Student: The target is the chemotaxis protein CheY from Planctomycetota: MPTVLLVEDEDNVRLLYQQELEERGYEVICAADGKAAVELAQRAAPDVVIMDINLPEKMDGIESMSRILSQNKDIPVIINTGYSEYQDNFMSWAADAYILKSSDVGPLIDAVEDALRRRASSQPD

The starting binder is: SREKVERVLKQLVEKLKAGGEDALLEINKIMAENLGFKELEEVARLAKEVAEEIEPDSEEARELKENLEFLVKNVMLYAAMYFAYFGFNNQ

This is the structural model for those sequences.
Amino acid sequence: MPTVLLVEDEDNVRLLYQQELEERGYEVICAADGKAAVELAQRAAPDVVIMDINLPEKMDGIESMSRILSQNKDIPVIINTGYSEYQDNFMSWAADAYILKSSDVGPLIDAVEDALRRRASSQPD
Amino acid sequence: SREKVERVLKQLVEKLKAGGEDALLEINKIMAENLGFKELEEVARLAKEVAEEIEPDSEEARELKENLEFLVKNVMLYAAMYFAYFGFNNQ
């Protein structure tokens, strides 16, 4: 059962995403800030990370993401943002997905499935 | 400037290799203080090119290659988050 670390500080958004992911068979662990996300990533070793960037506090998110990647460089990272248009040129290099935040959770779920599929096919048995 | 990109990448590699609790904070500060948007992409591109040229035939070479590959991912994630912030504020 894949484990998703969901980093999201908005209660309503966090509950929605957690419920949708759990209905699809994922175990979801939630962090409301970057420090909690780093601690949970260390203890739970999630299979994928969803980062919801809160613009006023994005430096905390950037720092926590770097710390999580330092622990596990192969972990897929999905960036969930309300801001879409300026990032297309970078996303093919590093992030496993860059998702426009929406009431439609479908694209986020697809990105999670894609990231886990790619990770499973690249891992040695 | 190409010279600046090379200098900053070297600084990032040295900080990552040295490690420690504050290494990630220092890497982020170096990028924030020295690099604009286009230069972040150039640093990541250079890190990728150097990593691809490294033969991992020793522990030191393997670690350098891994550190550079990590920096590519970290720098591009930083740029994605940074660009979202500045694009939002500059509309």

Tutor: Every structure and change in binding we discuss is computed, not measured.

Student: If p.Phe37Tyr + p.Val72Ile + p.Gln91Ile goes into the binder, is the complex more or less stable?

Tutor: About equally stable, by prediction, so the starting design stays. Either ring at binder position 37 rests on target Phe90, and Ile72, like the valine, only grazes target Trp93. Binder position 91 makes no lasting contact either way.

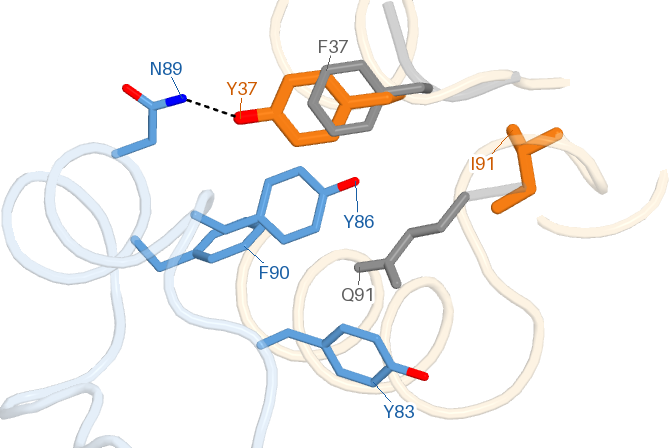
The p.Phe37Tyr + p.Gln91Ile sites, with old side chains gray, new ones orange, and target Tyr83, Tyr86, Asn89 and Phe90 blue. These views use one predicted model apiece and draw its polar contacts as dashes; some don't hold up in repeat predictions, and the text doesn't count them.

Student: Is p.Arg45Glu + p.Tyr85His + p.Phe88Pro something I'd regret ordering?

Tutor: Not really; predicted binding is about the same, and the variant isn't kept. Binder position 45 lies against target Trp93 with either charge, suggesting that its carbon stem makes the contact. His85 keeps target Lys58 but loses Leu55, Pro88 leaves target Tyr83 and just brushes Glu85, and binder Phe37 comes off target Phe90, all at little net cost.

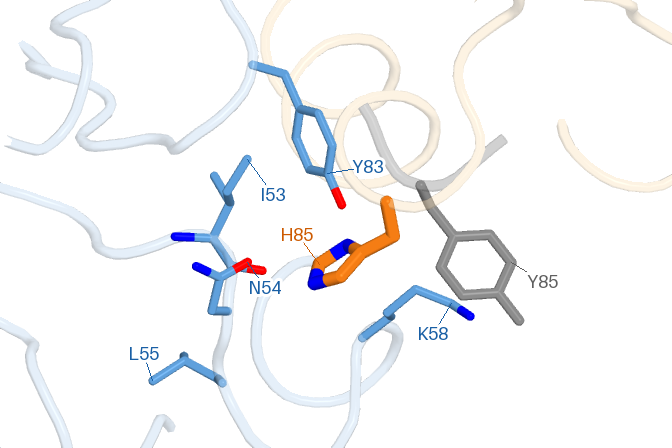
The p.Tyr85His site with target Ile53, Leu55 and Lys58.

Student: Is p.Asn28Arg + p.Arg45Met + p.Lys73Thr predicted to improve on the best design so far?

Tutor: No, it is a step backward, with no reliable bound structure. In the starting design, binder Lys73 leans on target Leu69 and hydrogen-bonds to the backbone of the target's own Lys73 and Ile75. Threonine is probably too short to do this, though the other mutations may share the blame.

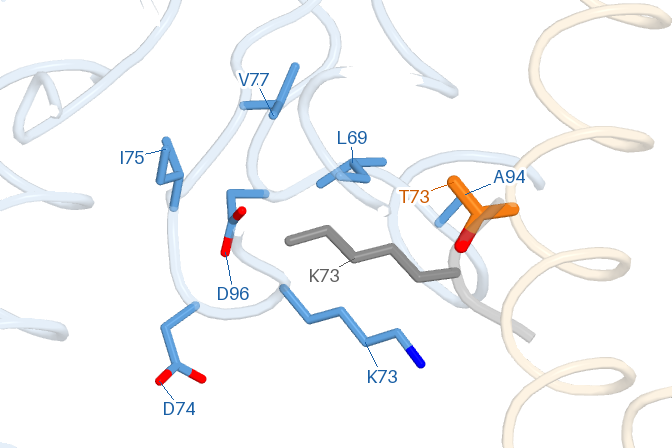
The p.Lys73Thr site with target Leu69, Lys73 and Ile75.

Student: Does p.Tyr78Leu + p.Tyr82Ala + p.Phe83Tyr make the complex more or less stable?

Tutor: Less stable, as modelled, and the binder's placement becomes uncertain. Originally, binder Tyr78 covers target Ile62, Tyr82 skims target Lys58 and Ile62, and Phe83 meets target Tyr86. Removing the rings near Ile62 may leave that hydrophobic side chain poorly covered.

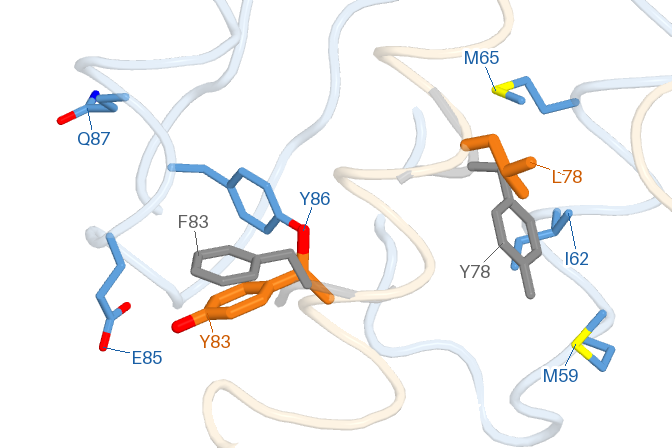
The p.Tyr78Leu + p.Phe83Tyr sites with target Ile62, Met65 and Tyr86.

Student: Would I regret ordering p.Asn28Gly + p.Lys73Met + p.Gly87Met?

Tutor: Probably; predicted binding gets worse, and no dependable complex emerges. Methionine approaches lysine's length but cannot donate binder Lys73's hydrogen bonds. Glycine may also loosen the binder's second helix, and replacing loop residue Gly87 could disturb its backbone hydrogen bond to target Tyr83.

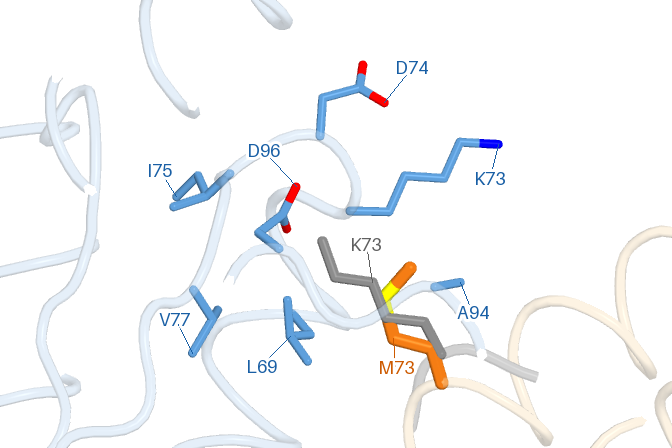
The p.Lys73Met site with target Lys73, Ile75 and Asp96.

Student: Is p.Asn28Gln + p.Glu41Asp + p.Tyr78Gln expected to be an improvement?

Tutor: No, a step backward, and the new contacts can't be trusted. Glutamine is presumably a poor substitute for a ring against target Ile62. Aspartate also shortens binder position 41, which lay on target Phe90, while Gln28 lengthens a residue already grazing target Ile62, Glu63 and Ser66.

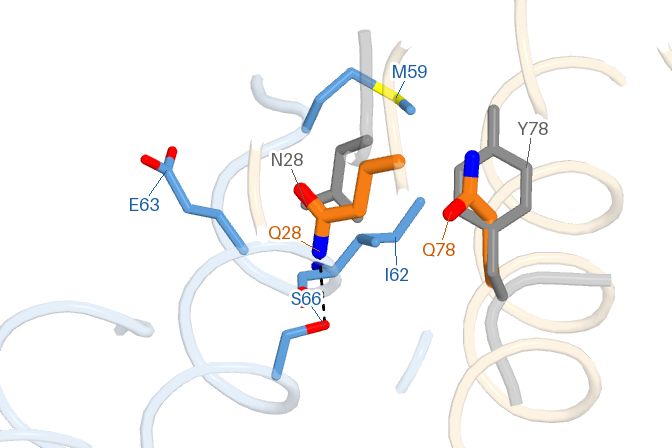
The p.Asn28Gln + p.Tyr78Gln sites with target Ile62, Glu63 and Ser66.

Student: With p.Asn28Ile + p.Ala84Val + p.Phe88Lys, is the complex more or less stable?

Tutor: Less stable in the prediction, which settles on no convincing arrangement. Binder Ala84 and Phe88 both sat against target Tyr83. A branched valine could crowd that spot, and lysine lacks the ring, but neither effect can be separated from losing binder Asn28.

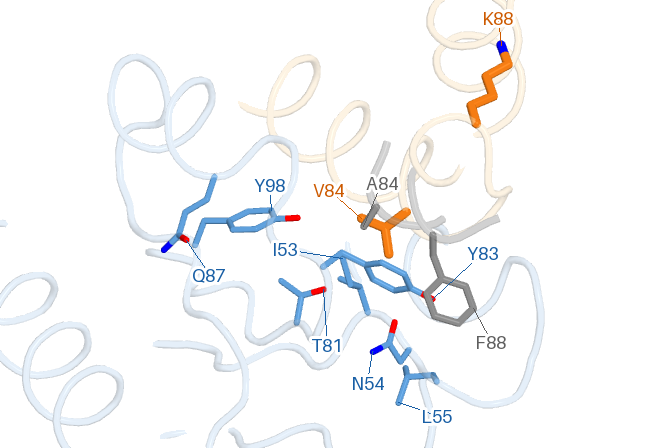
The p.Ala84Val + p.Phe88Lys sites with target Ile53, Thr81 and Tyr83.

Student: Is p.Asn74His + p.Tyr82Lys + p.Phe83Val an order I'd regret?

Tutor: No, predicted binding improves greatly, and this becomes the best design so far. His74 presses on target Ser66 where asparagine made a hydrogen bond, and Lys82 lies along target Ile62, which tyrosine hardly reached. Val83 touches target Phe90 as well as Tyr86. Binder Glu41 trades target Phe90 for a hydrogen bond to Asn89, while binder Ala84 and Phe88 leave target Tyr83. The fourth helix may be seating better overall, but no single mutation can take the credit.

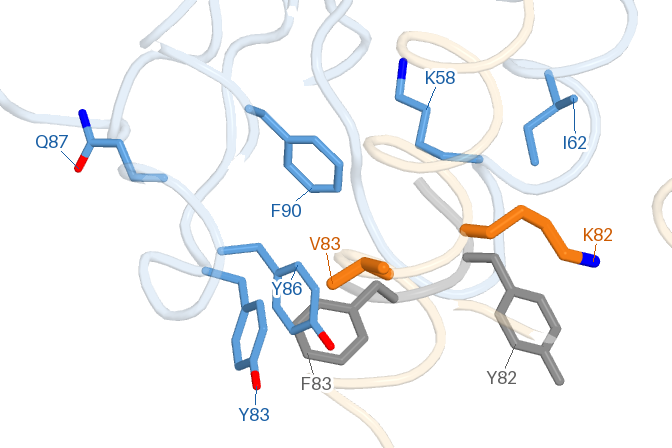
The p.Tyr82Lys + p.Phe83Val sites with target Ile62, Tyr86 and Phe90.

Student: Is p.Glu41His + p.Phe70Asp + p.Lys73Leu predicted to improve on that design?

Tutor: No, it is a large step backward, without a credible bound structure. Aspartate puts a charge where binder Phe70 covered target Leu69 and Lys73. Leucine can supply neither binder Lys73's hydrogen bonds nor the salt bridge it now makes with target Asp96. Binder Glu41's bond to target Asn89 is at risk too.

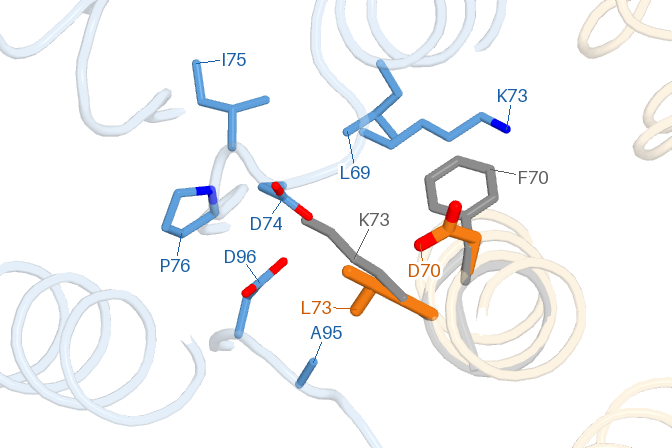
The p.Phe70Asp + p.Lys73Leu sites, laid onto the earlier design's pose, with target Leu69, Lys73 and Asp96.

Student: Does p.Leu24Val + p.His74Tyr + p.Val83Ala leave the complex more or less stable?

Tutor: Less stable, as computed. Tyr74 actually gains contacts, reaching target Met65 and Leu69 and hydrogen-bonding to Ser66. But Val24 loses target Leu69, Ala83 loses target Tyr86 and Phe90, and binder Lys82 slips off target Ile62. The lost hydrophobic packing plausibly outweighs any gain.

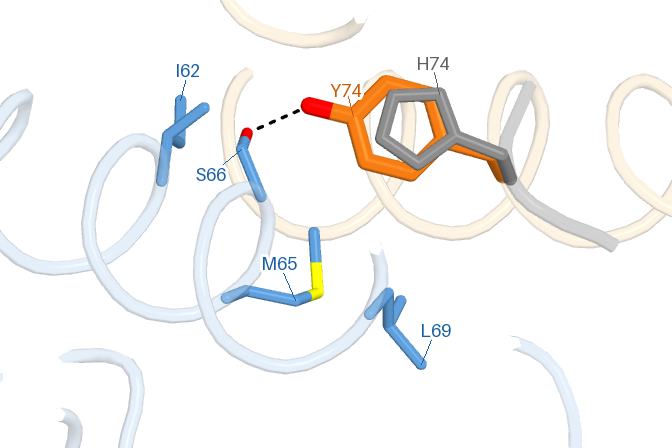
The p.His74Tyr site with target Met65, Ser66 and Leu69.

Student: Would I regret p.Lys10Glu + p.Val50Lys, binding-wise?

Tutor: Not really; predicted binding is essentially unchanged, so the best design so far stands. These positions, in the binder's first and third helices, have no persistent target contact before or after.

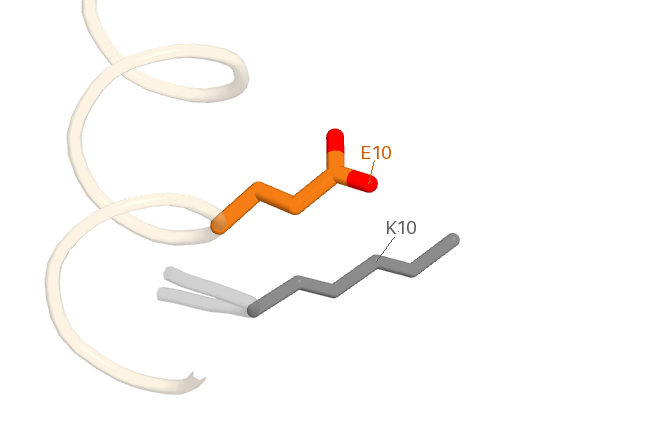
The p.Lys10Glu site, with no target residue near enough to draw.

Student: Is p.Lys10Glu + p.Leu12Ile + p.Phe88Pro predicted to be an improvement?

Tutor: Yes, and all three mutations carry forward. Pro88 nestles against target Tyr83 and Tyr86, where phenylalanine had no stable contact, while binder positions 10 and 12 stay off the interface. Binder Lys48, Lys73 and Phe86 gain packing against target Trp93, Asp96 and Lys58, respectively. Proline may hold the loop in a useful shape, but it also appeared in an earlier neutral variant, so any benefit seems to depend on context.

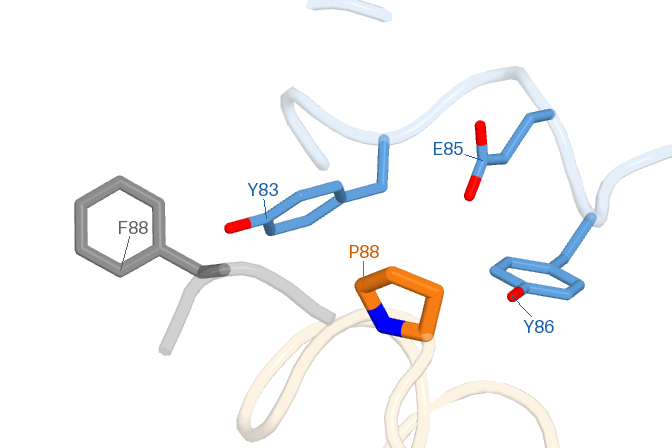
The p.Phe88Pro site, with the old binder laid onto the new pose, beside target Tyr83, Glu85 and Tyr86.

Student: If p.Leu24Ser + p.Leu25Lys goes in, is the complex more or less stable?

Tutor: Far less stable, by prediction. Ser24 keeps target Ser66 but loses Leu69 and Ser70, and Lys25 loses target Arg67 and scarcely meets Glu63. Binder Asp22's salt bridge to target Arg67 disappears, as does part of binder Lys73's hold on the target's loops. This target helix seems to favor leucine packing despite its polar residues.

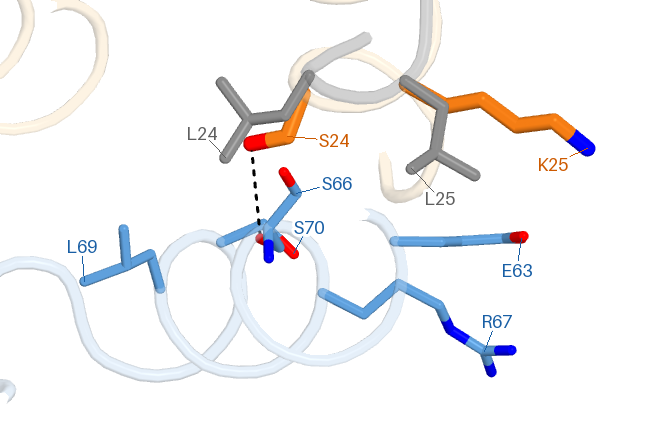
The p.Leu24Ser + p.Leu25Lys sites with target Glu63, Ser66, Arg67 and Leu69.

Student: Is p.Leu25Phe + p.Tyr78Leu something I'd regret ordering?

Tutor: Probably; predicted binding gets much worse, and the bound position is unclear. Binder Leu25 fitted against target Glu63 and Arg67, and Tyr78 against target Ile62. Both replacements are hydrophobic, so shape probably matters at one or both sites.

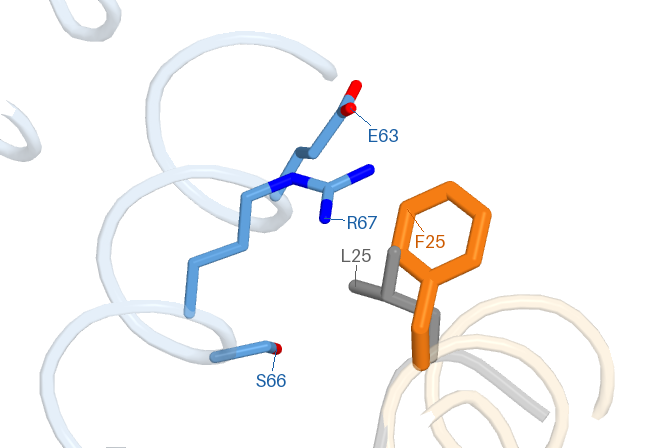
The p.Leu25Phe site with target Glu63, Ser66 and Arg67.

Student: Is p.Val83Met + p.Tyr85His + p.Gly87Tyr expected to beat the best design so far?

Tutor: No, it is a step backward. Binder Tyr85 sits among target Ile53, Lys58, Gly61 and Ile62, with a backbone hydrogen bond to Lys58, whereas histidine merely brushes target Glu57. Tyr85 now has more to lose, which may explain why histidine was tolerated earlier. Met83 adds target Tyr83, which Tyr87 only grazes, and binder Gln91 reaches target Asn54, but binder Lys73 and Phe86 lose packing.

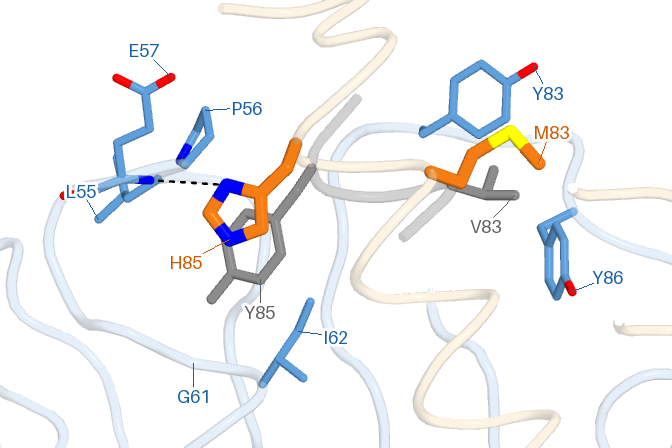
The p.Val83Met + p.Tyr85His sites with target Glu57, Ile62, Tyr83 and Tyr86.

Student: Does p.Leu25Ala + p.Lys73Asp + p.Tyr78Ile make the complex more or less stable?

Tutor: Much less stable, as modelled, with no trustworthy structure to inspect. Aspartate would likely repel target Asp96, the lysine's salt-bridge partner. The smaller residues at binder positions 25 and 78 probably also give up packing on target Ile62, Glu63 and Arg67.

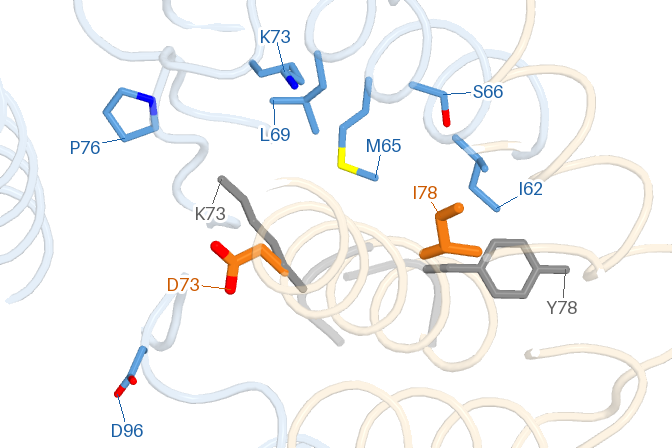
The p.Lys73Asp + p.Tyr78Ile sites with target Ile62, Lys73 and Asp96.

Student: Would I regret ordering p.Val50Lys + p.Lys82Arg?

Tutor: No, predicted binding improves, and both are kept. The contacts don't explain it: Lys50 has no regular target partner, and Arg82 touches target Ile62 less than lysine did. Since p.Val50Lys appeared in a neutral variant, arginine is a candidate, but it is never tested alone.

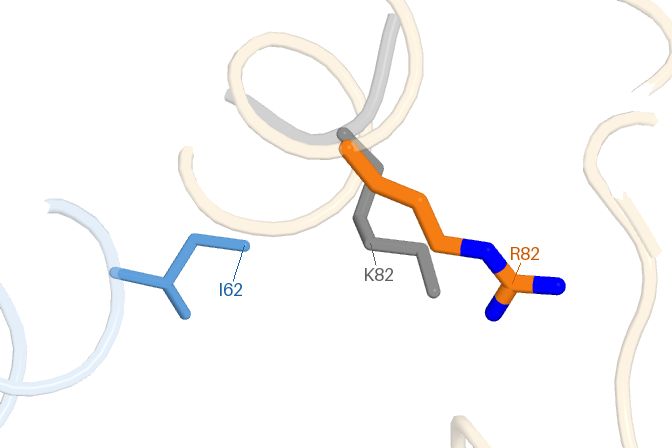
The p.Lys82Arg site with target Ile62.

Student: Which design is best overall?

Tutor: That one, with a confidently modelled interface and far better predicted binding than the start. It carries p.Lys10Glu + p.Leu12Ile + p.Val50Lys + p.Asn74His + p.Tyr82Arg + p.Phe83Val + p.Phe88Pro.

Its sequence is: SREKVERVLEQIVEKLKAGGEDALLEINKIMAENLGFKELEEVARLAKEKAEEIEPDSEEARELKENLEFLVKHVMLYAAMRVAYFGPNNQ

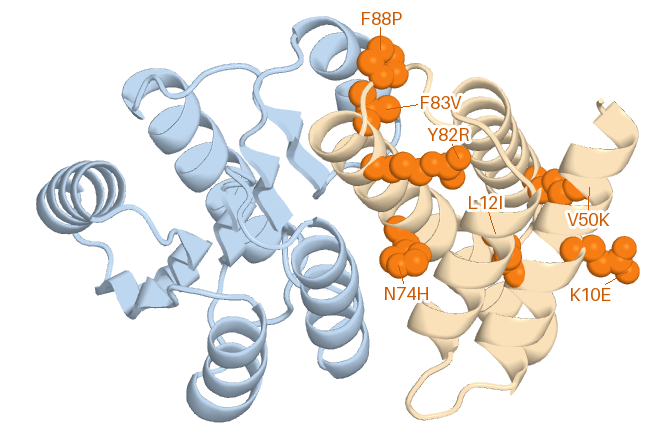
The whole final complex, with the target pale blue, the binder pale orange, and side chains that differ from the start as orange spheres.

Student: What does this target want from a binder?

Tutor: The predictions favor a hydrophobic face on the binder's fourth helix: Phe70 on target Leu69, Met76 on target Phe90 and Trp93, Leu77 and Met81 on target Met65 and Ile79, and the rings of Tyr78 and Tyr85 around target Ile62. The third helix adds cover for target Trp93, and the second needs leucine-sized side chains at 24 and 25. Binder Met76 and Leu77 are never varied, so their case rests on contacts alone.

They also favor polar anchors: binder Lys73 for the target's loop backbone and Asp96, Asp22 for target Arg67, and Asn28 and His74 for target Ser66. Binder His74, Arg82, Val83 and Pro88 belong to favored combinations, without individual proof.

They argue against shrinking the second-helix leucines or making them polar, and against replacing binder Asn28, Lys73 or Tyr78. Every variant that does so has worse predicted binding, though always with several mutations at once.